# Fitting a minibinder to a DUF411 domain-containing protein

How do you bind a surface that mixes acidic side chains with methionine, proline and glycine, much of it on loops? Charged groups are costly to pull out of water, while nonpolar ones favor burial. This site on a DUF411 domain-containing protein presents both to a 67-residue helical minibinder.

Target sequence: MTKHDLSRRTVLALVAGCLASAPLRAAAPVAITVVKDPDCGCCEAWIDILRADGFAVTTQVIDYDALQALKGQSGIPEPMRSCHTARVEGYVIEGHVPPADIRRLLAERPAALGLAVPGMPLGAPGMGPEDQREAYDVHLITADGQTRIFAHYDAA

Starting binder: QYRTVDALRRDFDSYDARFLEFDELLDFIRAMKDFRRRIPPRSREEERRYDRLYQRLARAYRLWEQR

In silico complex, binder last:
């Protein structure tokens, strides 16, 4: 179990330190594939946010029932499920995960299935205004299917 | 408040979403969250209808942001 405030402060400090190491060569954008049903409007808002953050986003549209089956086949626990499922560099990204947390995941590379933001919390990326945010957690789904808090966002 | 998800959908549909003000859009988003809390879906099909309306409201807000 991680303490909310201490985990965030520790993680941010470590990430900032790593960014000062050396000049980077121009690199290809991080590629992410987003699987959604055709009627998911908030998925498109999230995709726009990823593109603005510099991700190279490819979409795959499948029907709702096929998407639910994909979530099960991917090992995503039912309590962790959301409107869309994405894949990035071998990780699953379930739901409205902030771009910064995706980048932290890729920097840290834990032995895990991936990240989830269950449901569609108000104020998560693509889910209405951030300044009206309800509190929510980003969960790490560990390889054994358990979860732990990866990041916490306080209510605005 | 709304008795059915269809009542909420019809009220939202009575507006041209391109011209809704921020507070009106937020009110609809919050009304849908309140509705789902009060009247949880009882089947997969009902859950899909609730989620689809909520997703539509979130998209309407995104389009407002782009204006």

All structures here are computed, so every effect on binding is a prediction rather than a measurement. Each round alters the working design, the best binder so far, and only improvements carry forward.

## Round 1: R44M

Q: What happens when methionine replaces Arg44 in binder helix 3?

A: Predicted binding is weaker. Arg44 only grazes target Tyr64 and Gln68. Its charge may suit the acidic surface, but the variant cannot be placed reliably, leaving the cause uncertain.

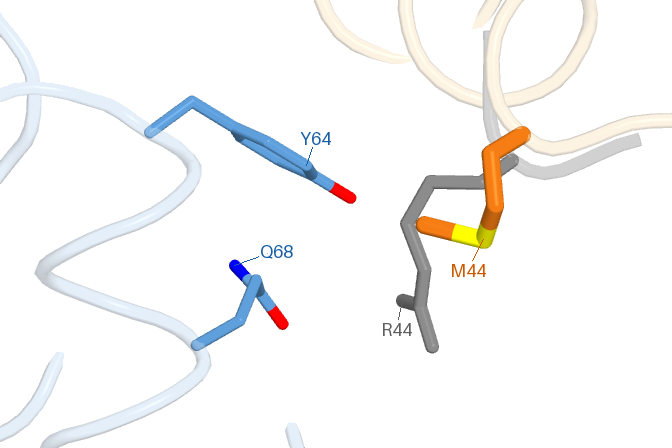
R44M overlaid on the earlier pose, with the old side chain gray, the new one orange, and target Tyr64 and Gln68 blue. Dashes in these pictures mark polar contacts in a single prediction; some don't hold up in repeat predictions, and the text doesn't count them.

## Round 2: R52K

Q: How does lysine compare with Arg52 in helix 3?

A: The variant is predicted to bind better, and R52K is kept. Lysine preserves the salt bridge to target Asp37 but stops resting against Asp39, while binder Arg44 gains a bridge to target Glu78. The shorter cation may fit more comfortably here.

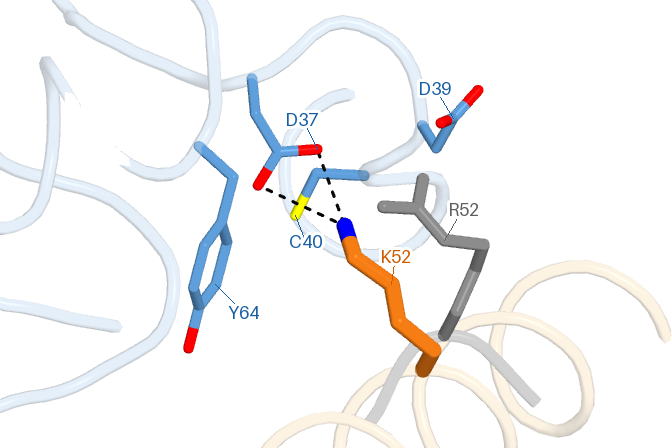
R52K beside target Asp37, Asp39, Cys40 and Tyr64.

## Round 3: R10D

Q: What does reversing the charge of Arg10 in helix 1 do?

A: Predicted binding is about the same. Neither arginine nor aspartate makes a lasting contact with the target, which probably explains the tolerance.

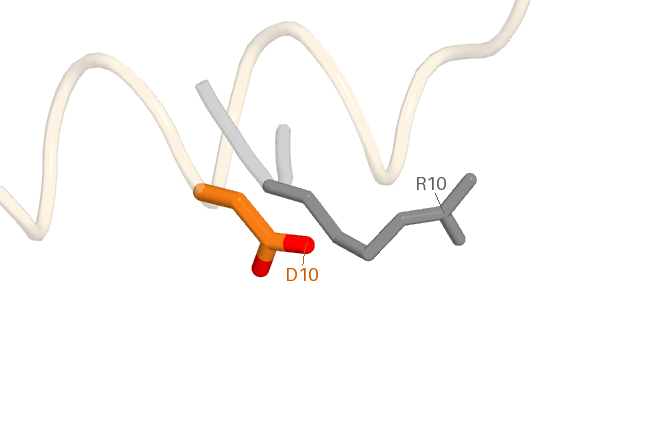
R10D, with no target residue close enough to draw.

## Round 4: F22E

Q: What if Phe22 in helix 2 becomes glutamate?

A: Predicted binding is far stronger, so F22E joins the working design. Phenylalanine lies against target Pro129, which glutamate hardly reaches. Elsewhere, some contacts disappear, but binder Arg30 meets target Leu122, and binder Lys33 and Asp51 gain hydrogen bonds to the target's Met120 backbone and Tyr64, respectively. Removing the ring may let the helices settle more favorably.

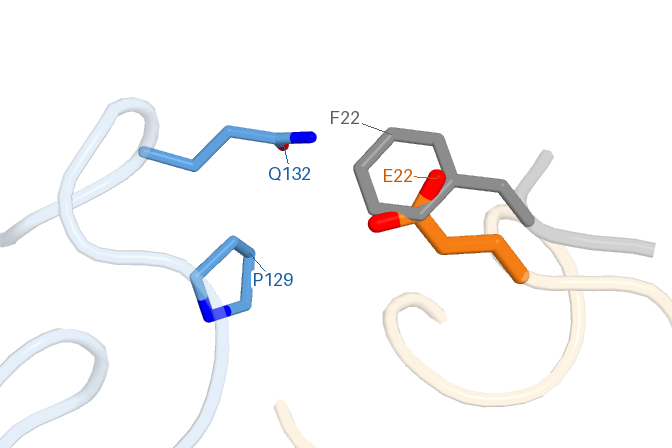
F22E near target Pro129 and Gln132.

## Round 5: R48N/Q55H

Q: How do asparagine at 48 and histidine at 55 fare in helix 3?

A: The pair makes a far poorer predicted binder. Asn48 still touches target Tyr64 but lacks arginine's salt bridge to Asp65. His55 trades glutamine's hydrogen bond to target Asp37 for added packing against Cys42, Cys83 and Met120. Binder Lys52 also loses its bridge to Asp37. Lost polar pairing is a plausible cause, though this round cannot separate the substitutions.

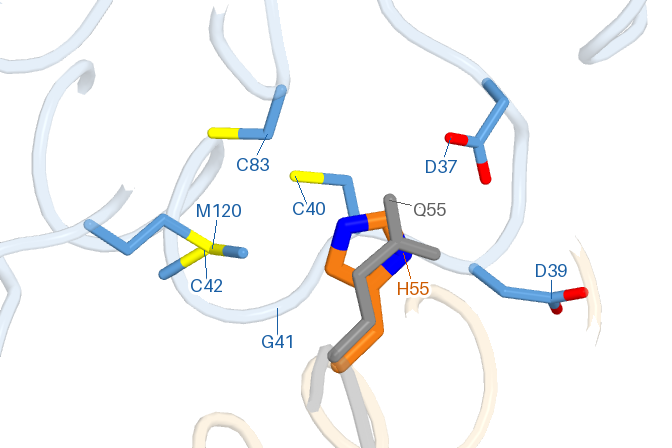
Q55H among target Asp37, Cys40, Cys42, Cys83 and Met120.

## Round 6: L26V

Q: What follows from shortening Leu26 in helix 2 to valine?

A: Predicted binding is essentially unchanged. Both side chains rest on target Pro129, so the smaller one appears sufficient.

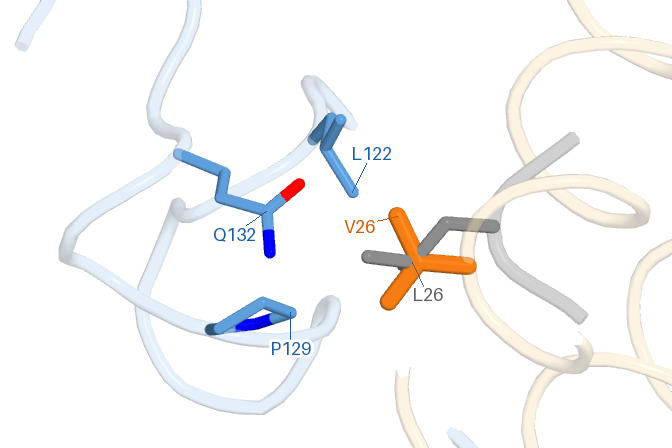
L26V with target Leu122, Pro129 and Gln132.

## Round 7: R48V

Q: How does valine do in place of Arg48 in helix 3?

A: It is predicted to bind far worse. Valine retains contact with target Tyr64 but cannot pair with Asp65, and binder Lys52 loses its hold on target Asp37 and Tyr64. Nonpolar packing apparently cannot replace arginine's reach and charge.

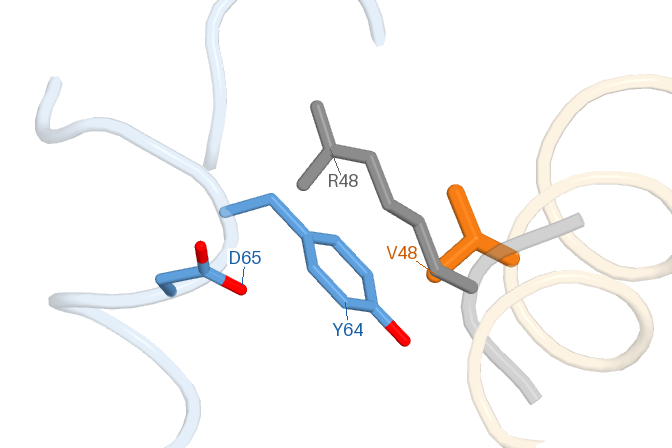
R48V beside target Tyr64 and Asp65.

## Round 8: K33L/Y61I

Q: What about leucine for Lys33 in helix 2, with isoleucine for Tyr61 in helix 3?

A: This is expected to be a much weaker binder. Lys33 normally bonds to the target's Met120 backbone and Glu134, polar interactions that leucine's side chain cannot make. Tyr61 covers target Gly128 and Pro129. The variant's placement is too uncertain to describe new contacts, and either substitution could be responsible.

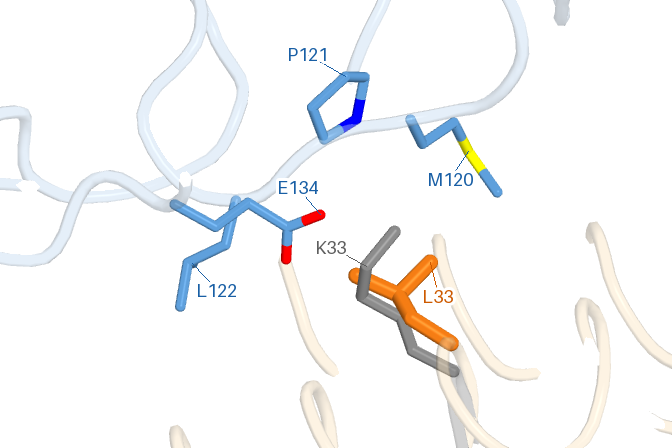
K33L with target Met120, Pro121, Leu122 and Glu134.

## Round 9: R48N

Q: What does asparagine at binder position 48 do alone?

A: Predicted binding is far weaker. Contact with target Tyr64 again survives while the Asp65 salt bridge disappears. R48N is thus damaging without Q55H, and the similar result with valine points to a need for a long, positive side chain.

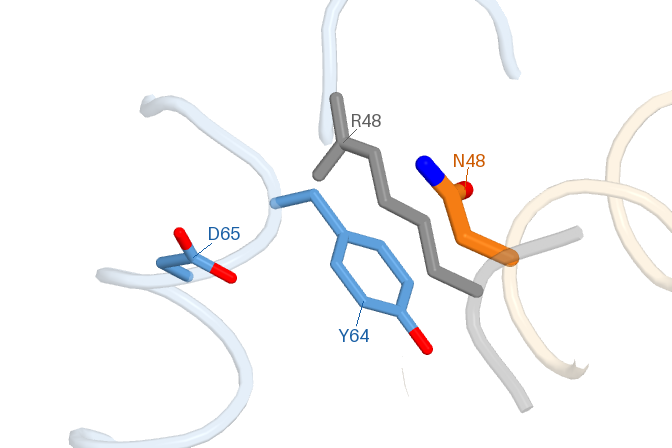
R48N beside target Tyr64 and Asp65.

## Round 10: I29Q/E65P

Q: What happens with glutamine at 29 in helix 2 and proline at 65 in helix 3?

A: The variant is a much poorer predicted binder. Ile29 only brushes target Leu122, whereas glutamine sits against it and hydrogen-bonds to the Met127 backbone. However, binder Lys33 loses its bond to target Met120. Neither residue at binder position 65 steadily engages the target, but proline may disturb the helix. The two effects remain entangled.

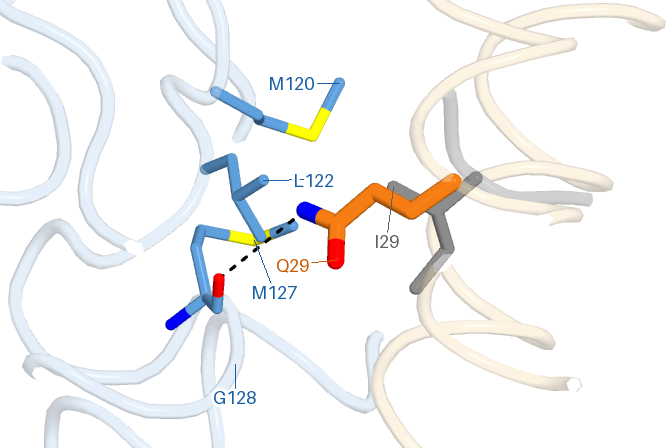
I29Q near target Met120, Leu122, Met127 and Gly128.

## Round 11: Y54E/R59D

Q: How does helix 3 fare with acids replacing Tyr54 and Arg59?

A: Predicted binding is stronger, and both substitutions carry forward. Glu54 stays against target Met120 but loses tyrosine's hydrogen bond to that backbone and its Met127 contact. Asp59 stays on target Gly41 without arginine's salt bridge to Glu44. Binder Lys33 gains packing against target Leu122, but the contacts do not readily explain the improvement, and neither substitution can take sole credit.

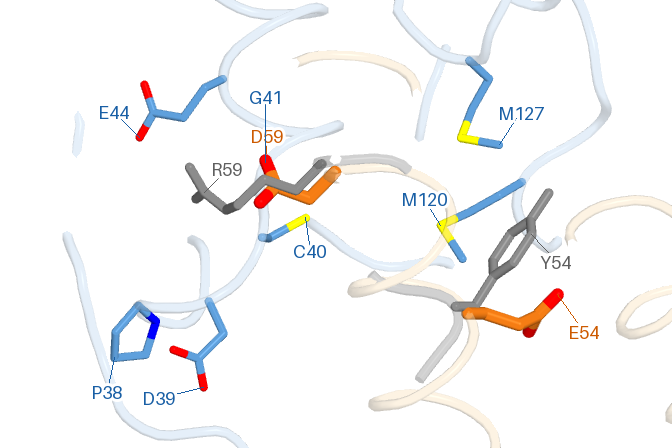
Y54E/R59D with target residues including Gly41, Glu44, Met120 and Met127.

## Round 12: E54K

Q: What if the binder's new Glu54 becomes lysine?

A: It is predicted to bind worse. Where glutamate simply touches target Met120, lysine bonds to its backbone, contacts Leu122 and Met127, and pairs with Glu134. Yet the binder shifts: its Arg30 leaves target Leu122 and Gln132, and its Lys33 loses the Met120 hydrogen bond. The two lysines may compete for the same partners.

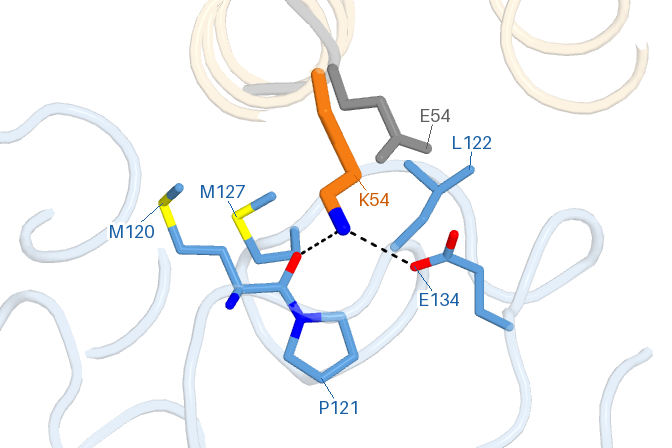
E54K near target Met120, Leu122, Met127 and Glu134, with the old binder overlaid on the new pose.

## Round 13: L26I

Q: How does isoleucine compare with Leu26 in helix 2?

A: The two are predicted to bind about equally well. Isoleucine keeps the contact with target Pro129 and adds Leu122, with no evident benefit.

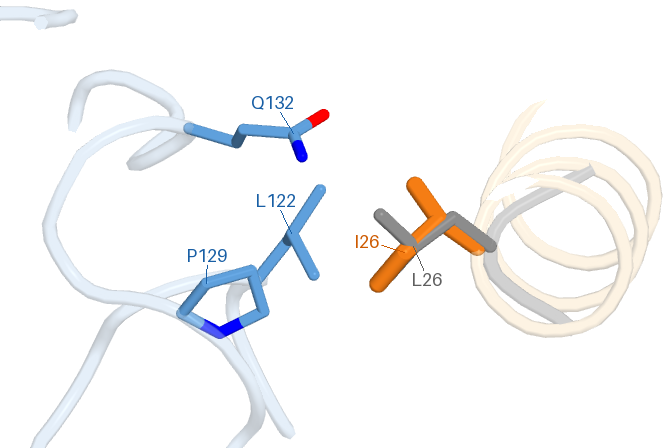
L26I with target Leu122, Pro129 and Gln132.

## Round 14: Y61T

Q: What does exchanging Tyr61 in helix 3 for threonine do?

A: Predicted binding is much weaker. Tyrosine spans target Gly128 and Pro129, while threonine reaches only Gly128. Aromatic rings stack well against proline, so losing that broad face is the likely cost.

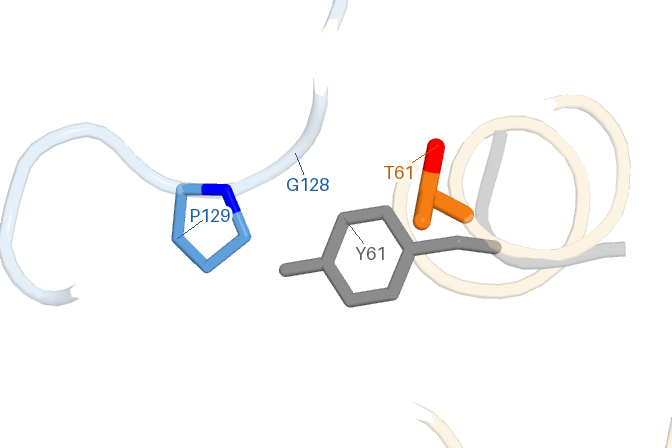
Y61T beside target Gly128 and Pro129.

## Round 15: E47S

Q: What happens when serine replaces Glu47 in helix 3?

A: Predicted binding holds roughly steady. Both residues merely skim target Tyr64, and a new hydrogen bond between that tyrosine and the binder's Arg48 backbone brings no clear advantage.

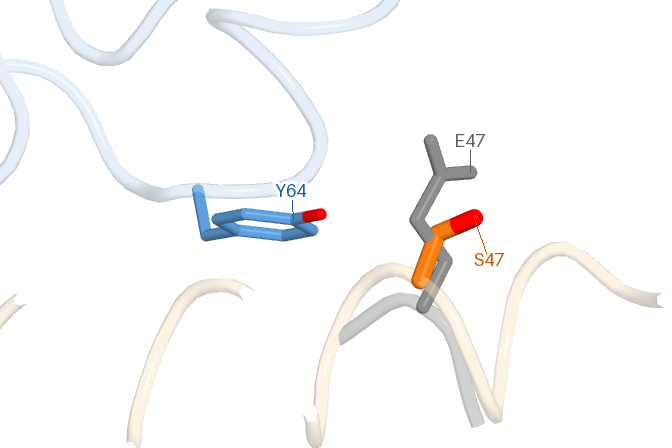
E47S near target Tyr64.

## Round 16: L26M

Q: How does methionine fare at position 26 in helix 2?

A: It makes a far poorer predicted binder. Like isoleucine, it touches target Leu122 as well as Pro129, but here binder Arg30 loses its Leu122 contact. The longer, flexible chain may crowd its neighbor, although the contacts hardly account for so large a drop.

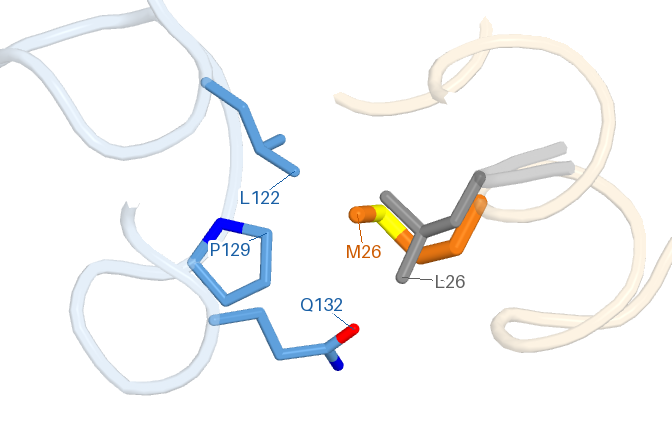
L26M with target Leu122, Pro129 and Gln132.

## Round 17: E47I

Q: What about isoleucine for Glu47 in helix 3?

A: The variant is expected to bind about as well. Isoleucine, like glutamate, only grazes target Tyr64, suggesting a peripheral position that accepts varied chemistry.

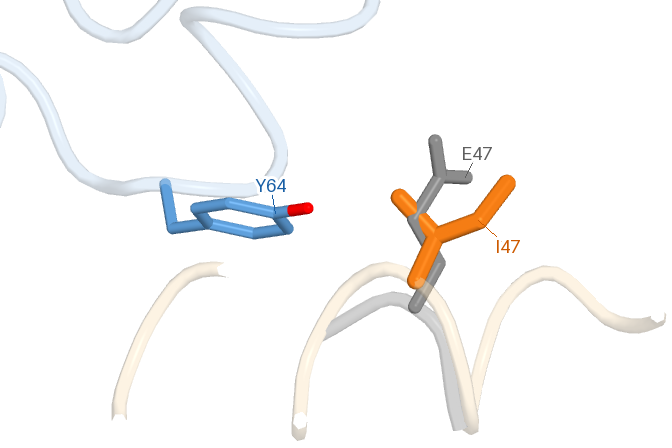
E47I near target Tyr64.

## Round 18: R62Y

Q: What does tyrosine do in place of Arg62 in helix 3?

A: Predicted binding stays about level. Tyrosine keeps the contacts with target Gly41 and Ala45, adds Glu44 and hydrogen-bonds to Asp48. Meanwhile, binder Lys33 loses its salt bridge to target Glu134, perhaps offsetting those gains.

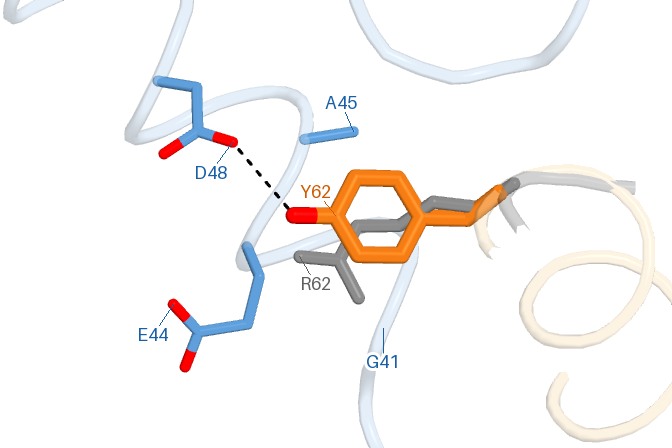
R62Y with target Gly41, Glu44, Ala45 and Asp48.

## What this target wants

The best design is the one from round 11, carrying F22E/R52K/Y54E/R59D. It is predicted to bind far better than the start, with a confidently modeled interface.

Final binder: QYRTVDALRRDFDSYDARFLEEDELLDFIRAMKDFRRRIPPRSREEERRYDKLEQRLADAYRLWEQR

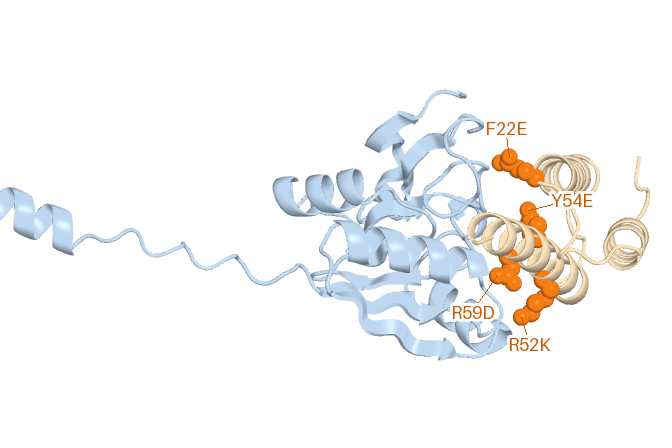
The final complex, with the target pale blue, the binder pale orange and side chains that differ from the start as orange spheres.

The predictions favor long, positive side chains placed at particular target acids: binder Arg48 at Asp65, Lys52 at Asp37 and Asp39, and Lys33 at Glu134. The evidence is clearest for Arg48, while Lys33 is never changed alone. Binder Gln55 and Arg30 add hydrogen bonds to target Asp37 and Gln132, respectively.

Around target Pro129, the models favor a binder with an aromatic ring at 61, a branched aliphatic residue at 26, and glutamate over phenylalanine at 22. Binder Glu54 and Asp59 are favored as a pair, while positions 10, 47 and 62 tolerate the substitutions tried.

The predictions argue against neutral replacements for binder Arg48, threonine at 61, methionine at 26 or 44, lysine at 54, and the pairs K33L/Y61I and I29Q/E65P. Judge each substitution across the whole interface, because a side chain can gain contacts while its neighbors lose theirs.